Mutations in a minibinder against nicotinamide-nucleotide amidohydrolase PncC

The binder covers a surface of PncC, a nicotinamide-nucleotide amidohydrolase from Alphaproteobacteria, that comprises a lysine-rich helix, the exposed edge of a β-strand and part of the C-terminal helix. All structures and mutation effects described here are computed predictions, not measurements.

Target sequence: MSSNDANKLINICIKKKLRINLAESCTGGLICSKIVSVSNASKVFELGFITYSNASKIKLLGVPTNILSNHGAVSKETAYHMAKGLSKLKNIDFSIATTGIAGPSGATPDKPIGLVYFSFYLRDNQIIVDKKVFKGDRNLIREKAADYALSKSIKIIESNV

Starting binder, 63 residues: EKMTEEEQVQEALESLKENKKWAKKYGWKFDKEKLAFIDEEGYQLYPYDPSEKIRERVKEALK

Predicted structure:
């Protein structure tokens, strides 16, 4: 689980002519960093947001206020709306969004430390929402989530494009 | 460790069940060919990303 997935993701996006963007919360720019480490990333990578606050999710991605108040930032509903917001930017074929609880604080009774939701937009208005609960300290959880987002993106694109 | 096709089908069925519960709350329509729920803007919520092969297996299981 390394920069090899970032290379593979960028290369398949170049080959299939897919333009990508992303929004990160708990991963804090790790996905962006792995992507831009690939020398040809600019051919396909449009932008990455770090929507760390609820206000930024609302303002930049259009996540509805009631979704955040009713379900919280770490939820299937919020992840869905993050990917939808990313897809509305011009000329985007694929979007990645992450929101989760890296710890050591932030857990609730029904949302443990390590819970991360992932959402993926694929052109023609397709959205997939997934979740994982990762074990480890804060930085290990963030790293595992970033690696999973890249690996899952490859699988989605290879299966559907 | 790679899941078997049978395990992938079961996971997709479980994901579809969860998506159905969510989509019912908002009145989203179901597209049987895509196995996707369609929101009011035309966005399509898919289950766990099934390949065409797994999607066809899931459709068979739902009959």
């Amino acid at each position: 689980m390394s920069s090899n997935d970032a290379n593979k993701l960028i290369n398949i996006c170049i080959k299939k002519k897919l333009r990508i963007n992303l929004a990160e919360s708990c991963t804090g720019g790790l996905i962006c960093s792995k992507i831009v480490s690939v020398s040809n990333a600019s051919k396909v990578f449009e932008l990455g947001f770090i929507t760390y606050s609820n206000a930024s999710k609302i303002k930049l991605l259009g996540v509805p206020t009631n979704i955040l108040s009713n379900h919280g930032a770490v939820s299937k509903e919020t992840a869905y709306h993050m990917a939808k917001g990313l897809s509305k930017l011009k000329n985007i074929d694929f979007s990645i969004a992450t929101t989760g609880i890296a710890g050591p604080s932030g857990a609730t009774p029904d949302k443990p430390i390590g819970l991360v939701y992932f959402s993926f937009y694929l052109r023609d208005n397709q959205i997939i929402v997934d979740k994982k609960v990762f074990k480890g300290d804060r930085n290990l959880i963030r790293e595992k989530a970033a690696d999973y987002a890249l690996s899952k993106s490859i699988k989605i694109i290879e299966s559907n494009v | 460790e790679k899941m078997t096709e049978e395990e992938q089908v079961q996971e997709a069925l479980e994901s579809l069940k969860e998506n159905k519960k969510w989509a019912k709350k908002y009145g989203w329509k179901f597209d049987k060919e895509k196995l996707a729920f369609i929101d009011e803007e035309g966005y399509q919520l898919y289950p766990y990303d099934p390949s065409e092969k797994i999607r066809e297996r899931v459709k068979e299981a739902l009959k």

At the start, the binder's first helix lies against target Lys76, Glu77 and Tyr80, and its second strand pairs with the backbone of target Asn125 and Ile127. Each candidate is made from, and compared with, the best design so far, called the parent.

1. Here, mutating tyrosine 46 to lysine raises predicted binding. Either residue in this binder loop rests against target Gln126 and makes a backbone hydrogen bond with Ile127, so the contacts do not explain the gain. Lys46 is carried forward.

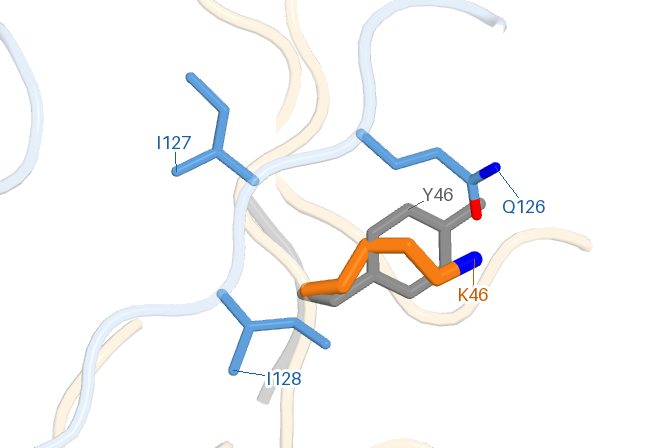
Tyrosine 46 (gray) to lysine (orange), with target Gln126, Ile127 and Ile128 in blue. These views use one predicted model apiece and draw its polar contacts as dashes; the description keeps to bonds found in a majority of the models.

2. With glutamine 44 changed to histidine, interaction with the target is predicted to be disfavoured. Histidine preserves the second strand's backbone pairing but loses a hydrogen bond to the backbone of target Asp124 and packing against Gln126. Binder Asp49 also loses contact with target Ile128 and Asn160, so the cost need not arise at position 44 itself. The parent is retained.

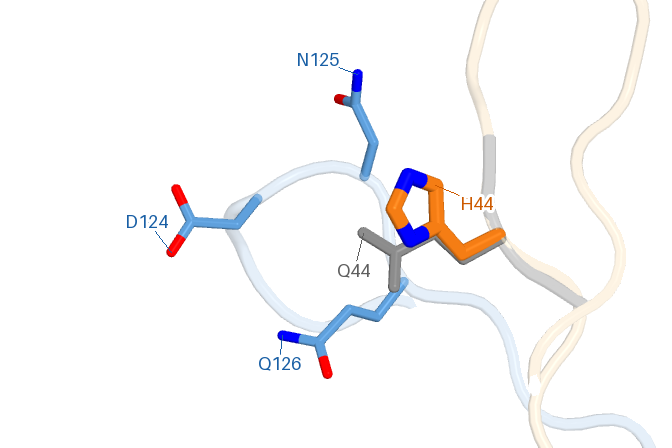
Glutamine 44 to histidine, beside target Asp124, Asn125 and Gln126.

3. The modelled consequence of tryptophan 22 to methionine is a gain in complex formation. This first-helix position still lies against target Lys76, Glu77 and Tyr80, though it no longer reaches Val129. Binder Asn19 gains a hydrogen bond to target Lys76, binder Lys25 a salt bridge to Glu77, and binder Glu41 packing against Lys84. The slimmer, flexible side chain may let its neighbours settle more favourably. Met22 is carried forward.

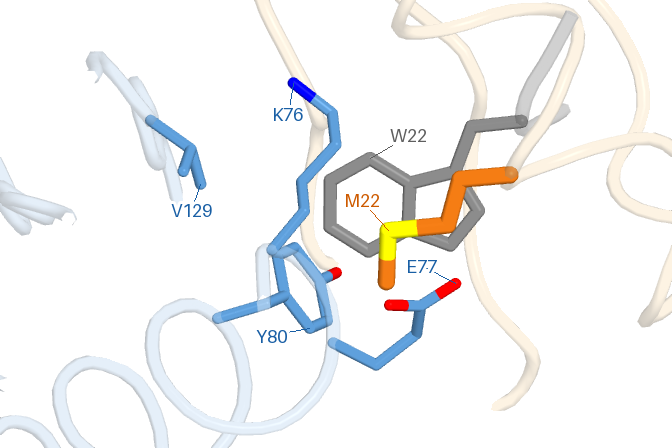
Tryptophan 22 to methionine, with target Lys76, Glu77, Tyr80 and Val129.

4. With tyrosine 43 mutated to lysine, the predicted interface is far worse than the parent's. Tyrosine projects from the second strand among target Lys84, Lys88, Tyr121, Asn125 and Ile127, and hydrogen-bonds to Ser87. Lysine adds a hydrogen bond to Asn125 but loses Ser87, Lys88 and Tyr121. It probably fills the site poorly while bringing positive charge close to two target lysines. Tyr43 stays.

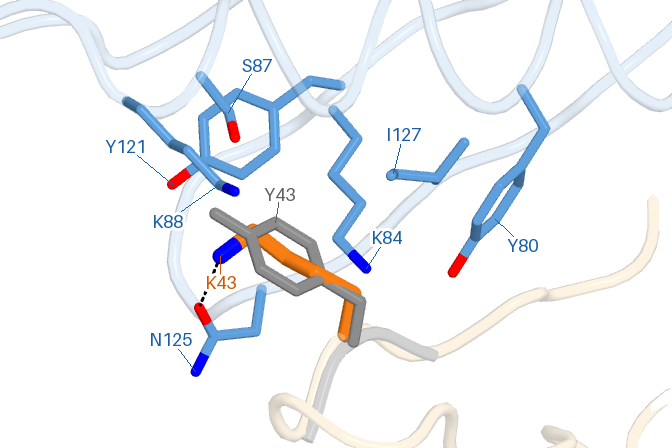
Tyrosine 43 to lysine, among target Lys84, Ser87, Lys88, Tyr121, Asn125 and Ile127.

5. The leucine 45 to phenylalanine candidate is expected to associate far less readily than the parent. In the second strand, leucine contacts target Tyr80, and the ring also reaches Val129. Binder Glu40 and Lys46 gain contacts, but binder Met22 parts from target Tyr80 and binder Lys25 loses its salt bridge to Glu77. The extra bulk may displace the first helix. Leu45 stays.

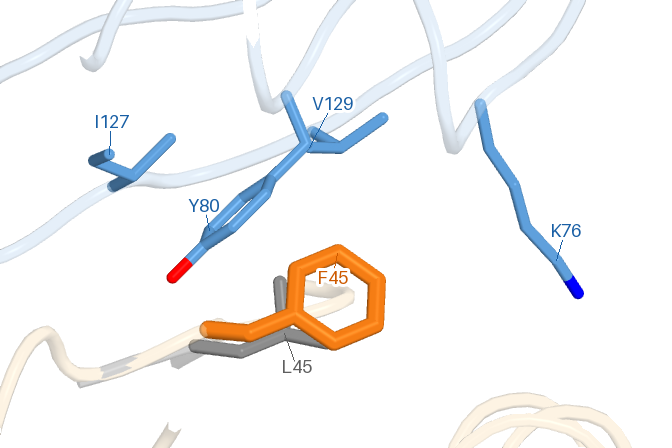
Leucine 45 to phenylalanine, with target Lys76, Tyr80, Ile127 and Val129.

6. For lysine 46 to leucine, predicted binding stays put. Leucine keeps the packing against target Gln126 and the backbone bond to Ile127, suggesting that this loop position does not require a positive charge. The parent keeps Lys46.

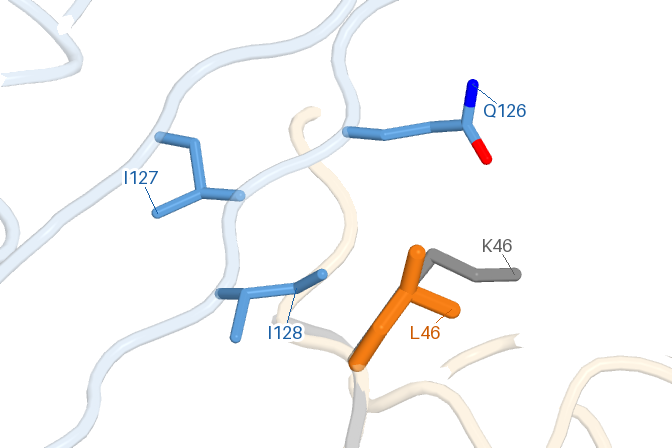
Lysine 46 to leucine, beside target Gln126, Ile127 and Ile128.

7. Here, methionine 22 to lysine sharply lowers predicted binding. Methionine lies against target Lys76, Glu77 and Tyr80, whereas the candidate cannot be placed reliably on the target, leaving its contacts unknown. A charged group may be poorly tolerated where methionine and tryptophan both offer nonpolar surface. The mutation is dropped.

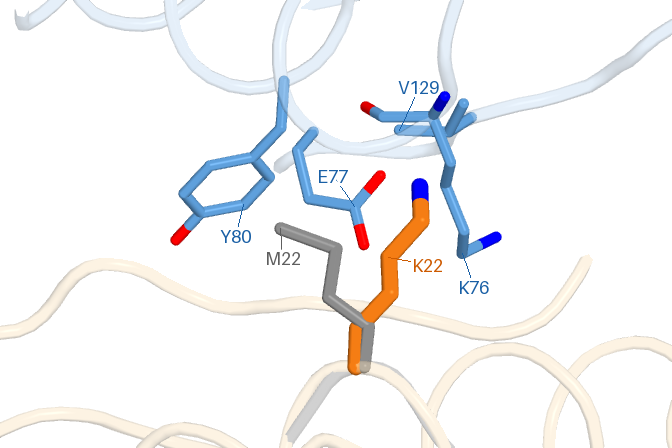
Methionine 22 to lysine, overlaid on the parent's pose, with target Lys76, Glu77, Tyr80 and Val129.

8. With leucine 45 changed to tyrosine, interaction is predicted to be strongly disfavoured. Like phenylalanine, tyrosine touches target Val129 as well as Tyr80, and binder Glu40 and Lys46 gain contacts. Again the first helix loses its Met22 contact with target Tyr80 and its Lys25 salt bridge, and binder Glu41 also stops packing against target Lys84. The shared pattern suggests that an aromatic ring is too large here. Leu45 stays.

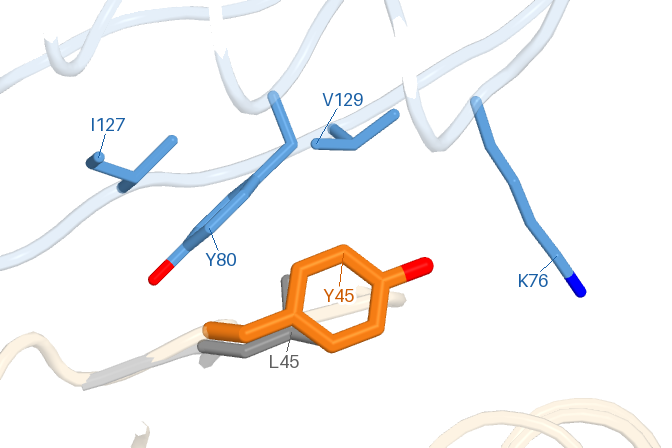
Leucine 45 to tyrosine, with target Lys76, Tyr80, Ile127 and Val129.

9. Proline 50 to valine makes no appreciable difference to modelled complex formation. Proline in this binder loop only grazes target Asn160, and valine grazes Ser159 and Asn160, so neither side chain appears to contribute much. The parent is unchanged.

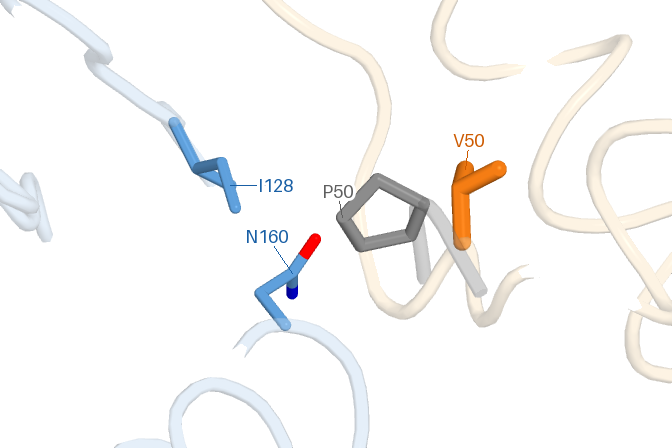
Proline 50 to valine, near target Ile128 and Asn160.

10. With aspartate 49 mutated to leucine, the predicted interface is better than the parent's. This loop residue remains peripheral: aspartate brushes target Ser159, and leucine brushes Ser159 and Asn160. Its binder neighbour Tyr48, however, gains packing against target Lys155 and Ile156 and a hydrogen bond to Ser159. The benefit is plausibly indirect, with removal of the carboxylate letting the loop settle against the C-terminal helix. Leu49 is carried forward.

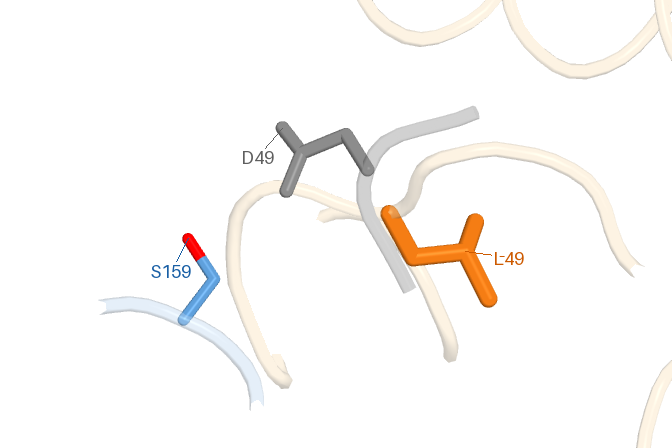
Aspartate 49 to leucine, near target Ser159.

11. The glutamate 18 to tryptophan candidate is expected to associate about as readily as the parent. Glutamate, in the first helix, hardly reaches target Lys76. Tryptophan makes a backbone hydrogen bond to that residue and lies against it and target Tyr117, Val129, Asp130 and Lys131. The contacts do not explain why this larger footprint brings no benefit. Glu18 stays.

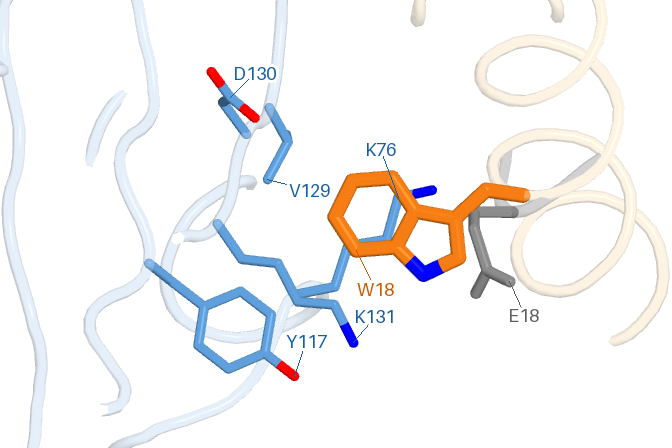
Glutamate 18 to tryptophan, with target Lys76, Tyr117, Val129, Asp130 and Lys131.

12. For methionine 22 to tryptophan, predicted binding goes down. The reversion restores contact with target Val129, and binder Glu18 gains a salt bridge to Lys76. However, binder Asn19 loses its hydrogen bond to Lys76, and binder Lys25 and Tyr26 lose packing against target His71 and Ile67, respectively. As in candidate 3, the bulky ring seems to compromise the fit of the surrounding helix. Met22 stays.

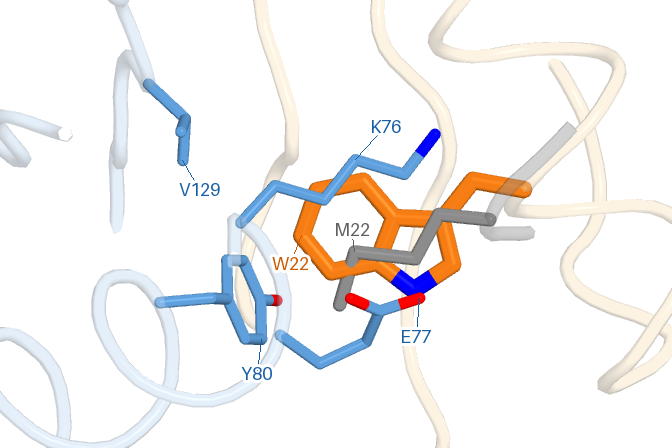
Methionine 22 to tryptophan, with target Lys76, Glu77, Tyr80 and Val129.

13. Here, glutamine 44 to histidine keeps predicted binding about steady. As in candidate 2, contacts with target Asp124 and Gln126 disappear while the backbone pairing survives. This time the parent carries Met22 and Leu49, and binder Tyr48 gains contact with target Ile128, which may compensate. The mutation's cost thus appears to depend on the surrounding sequence. Gln44 stays.

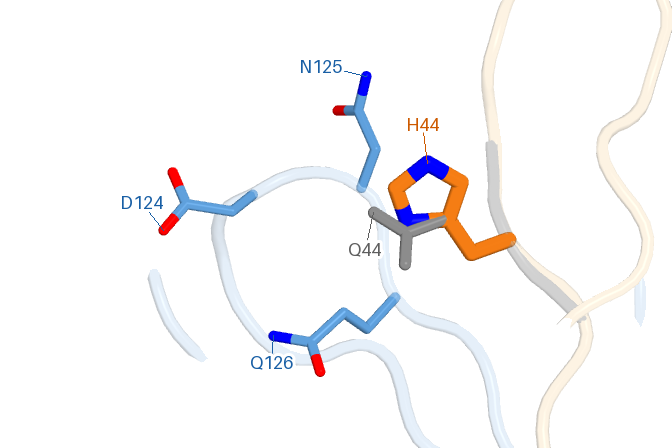
Glutamine 44 to histidine, with target Asp124, Asn125 and Gln126.

14. With leucine 49 changed to phenylalanine, interaction is predicted to be essentially unaffected. Both side chains merely skim target Ser159 and Asn160, although binder Tyr48 adds contact with target Ile128. This fits an indirect role for position 49, and Leu49 stays.

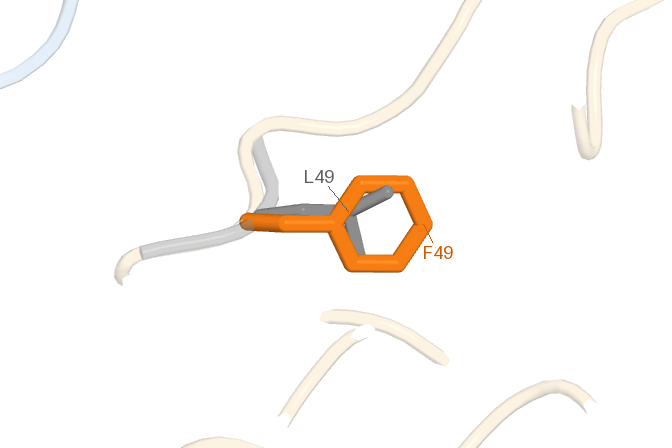
Leucine 49 to phenylalanine, with no target residue close enough to be drawn.

15. The modelled consequence of tyrosine 48 to lysine is a loss in complex formation. The loop tyrosine lies against target Lys152, Lys155 and Ile156 and hydrogen-bonds to Ser159. Lysine exchanges all of these for packing and a salt bridge with target Asp130. Binder Arg55 gains a hydrogen bond to target Asn160, while binder Lys46 loses one to Gln126. The new ion pair apparently cannot replace the ring's fit against the helix. Tyr48 stays.

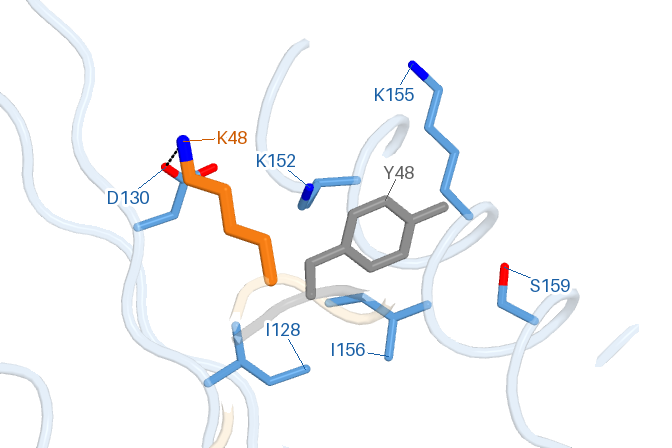
Tyrosine 48 to lysine, with target Asp130, Lys152, Lys155, Ile156 and Ser159.

16. With tyrosine 43 mutated to phenylalanine, the predicted interface is about equal to the parent's. The hydrogen bond to target Ser87 goes, but the ring keeps all its packing partners, and binder Tyr48 adds contact with target Ile128. Together with candidate 4, this suggests that the ring matters more than its hydroxyl. The parent keeps Tyr43.

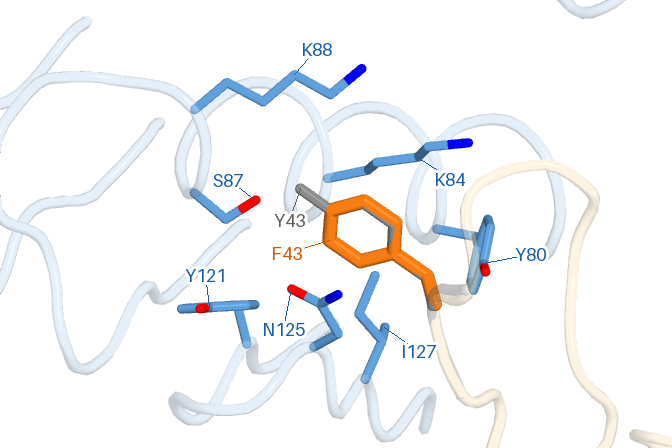
Tyrosine 43 to phenylalanine, among target Lys84, Ser87, Lys88, Tyr121, Asn125 and Ile127.

17. The glutamine 44 to tyrosine candidate is expected to associate about as readily as the parent. Tyrosine trades contacts with target Asp124 and Gln126 for packing against Asn125, leaving the strand pairing intact. Binder Gly42 and Lys46 gain hydrogen bonds to target Asn125 and Asn160, respectively, and binder Tyr48 reaches Ile128. The gains and losses may balance, and Gln44 stays.

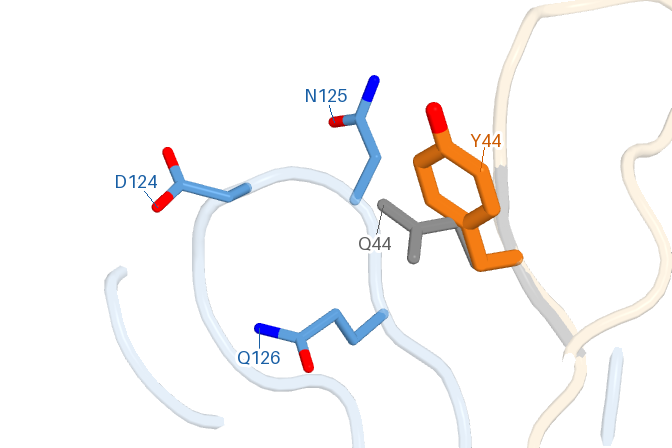
Glutamine 44 to tyrosine, beside target Asp124, Asn125 and Gln126.

The best design overall is candidate 10, which combines tyrosine 46 to lysine, tryptophan 22 to methionine and aspartate 49 to leucine. Its predicted binding is far better than that of the starting design, and its interface is modelled with confidence.

Final binder sequence: EKMTEEEQVQEALESLKENKKMAKKYGWKFDKEKLAFIDEEGYQLKPYLPSEKIRERVKEALK

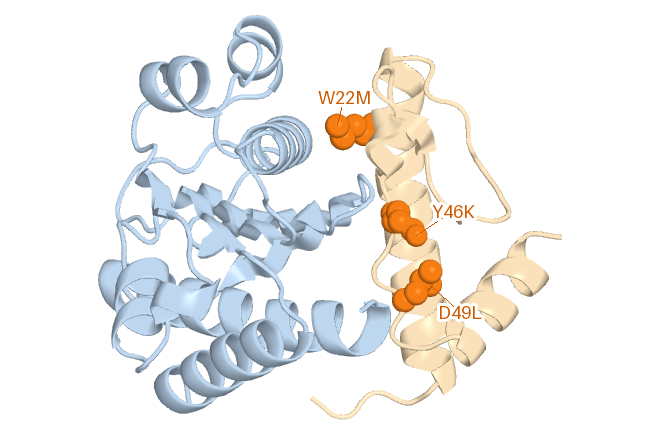
The final complex, with the target in pale blue, the binder in pale orange and the side chains that differ from the start as orange spheres.

The predictions favour a binder that pairs its backbone with target Asn125 and Ile127, through positions 44 and 46, and places well-fitted side chains on the nearby helices. Position 43 suits an aromatic ring, tyrosine or phenylalanine, among target Lys84, Lys88 and Tyr121, and position 48 suits tyrosine against the C-terminal helix. Around target Tyr80, moderately sized nonpolar residues fare best: methionine at 22 and leucine at 45. Polar contacts surround this core in the model, with binder Asn19 and Lys25 engaging target Lys76 and Glu77, and binder Asp39 and Glu41 complementing the positive patch at Lys84 and Lys88, although no candidate tests these binder residues directly.

The predictions disfavour lysine at binder positions 22, 43 and 48, aromatic rings at 45 and tryptophan at 22. Lysine or leucine is preferred to tyrosine at 46, and leucine or phenylalanine to aspartate at 49. Positions 18 and 50 tolerate the replacements tried, while tolerance at 44 depends on the parent. Added contacts alone are a poor guide on this surface, where a side chain is best judged by whether the rest of the binder stays well seated around it.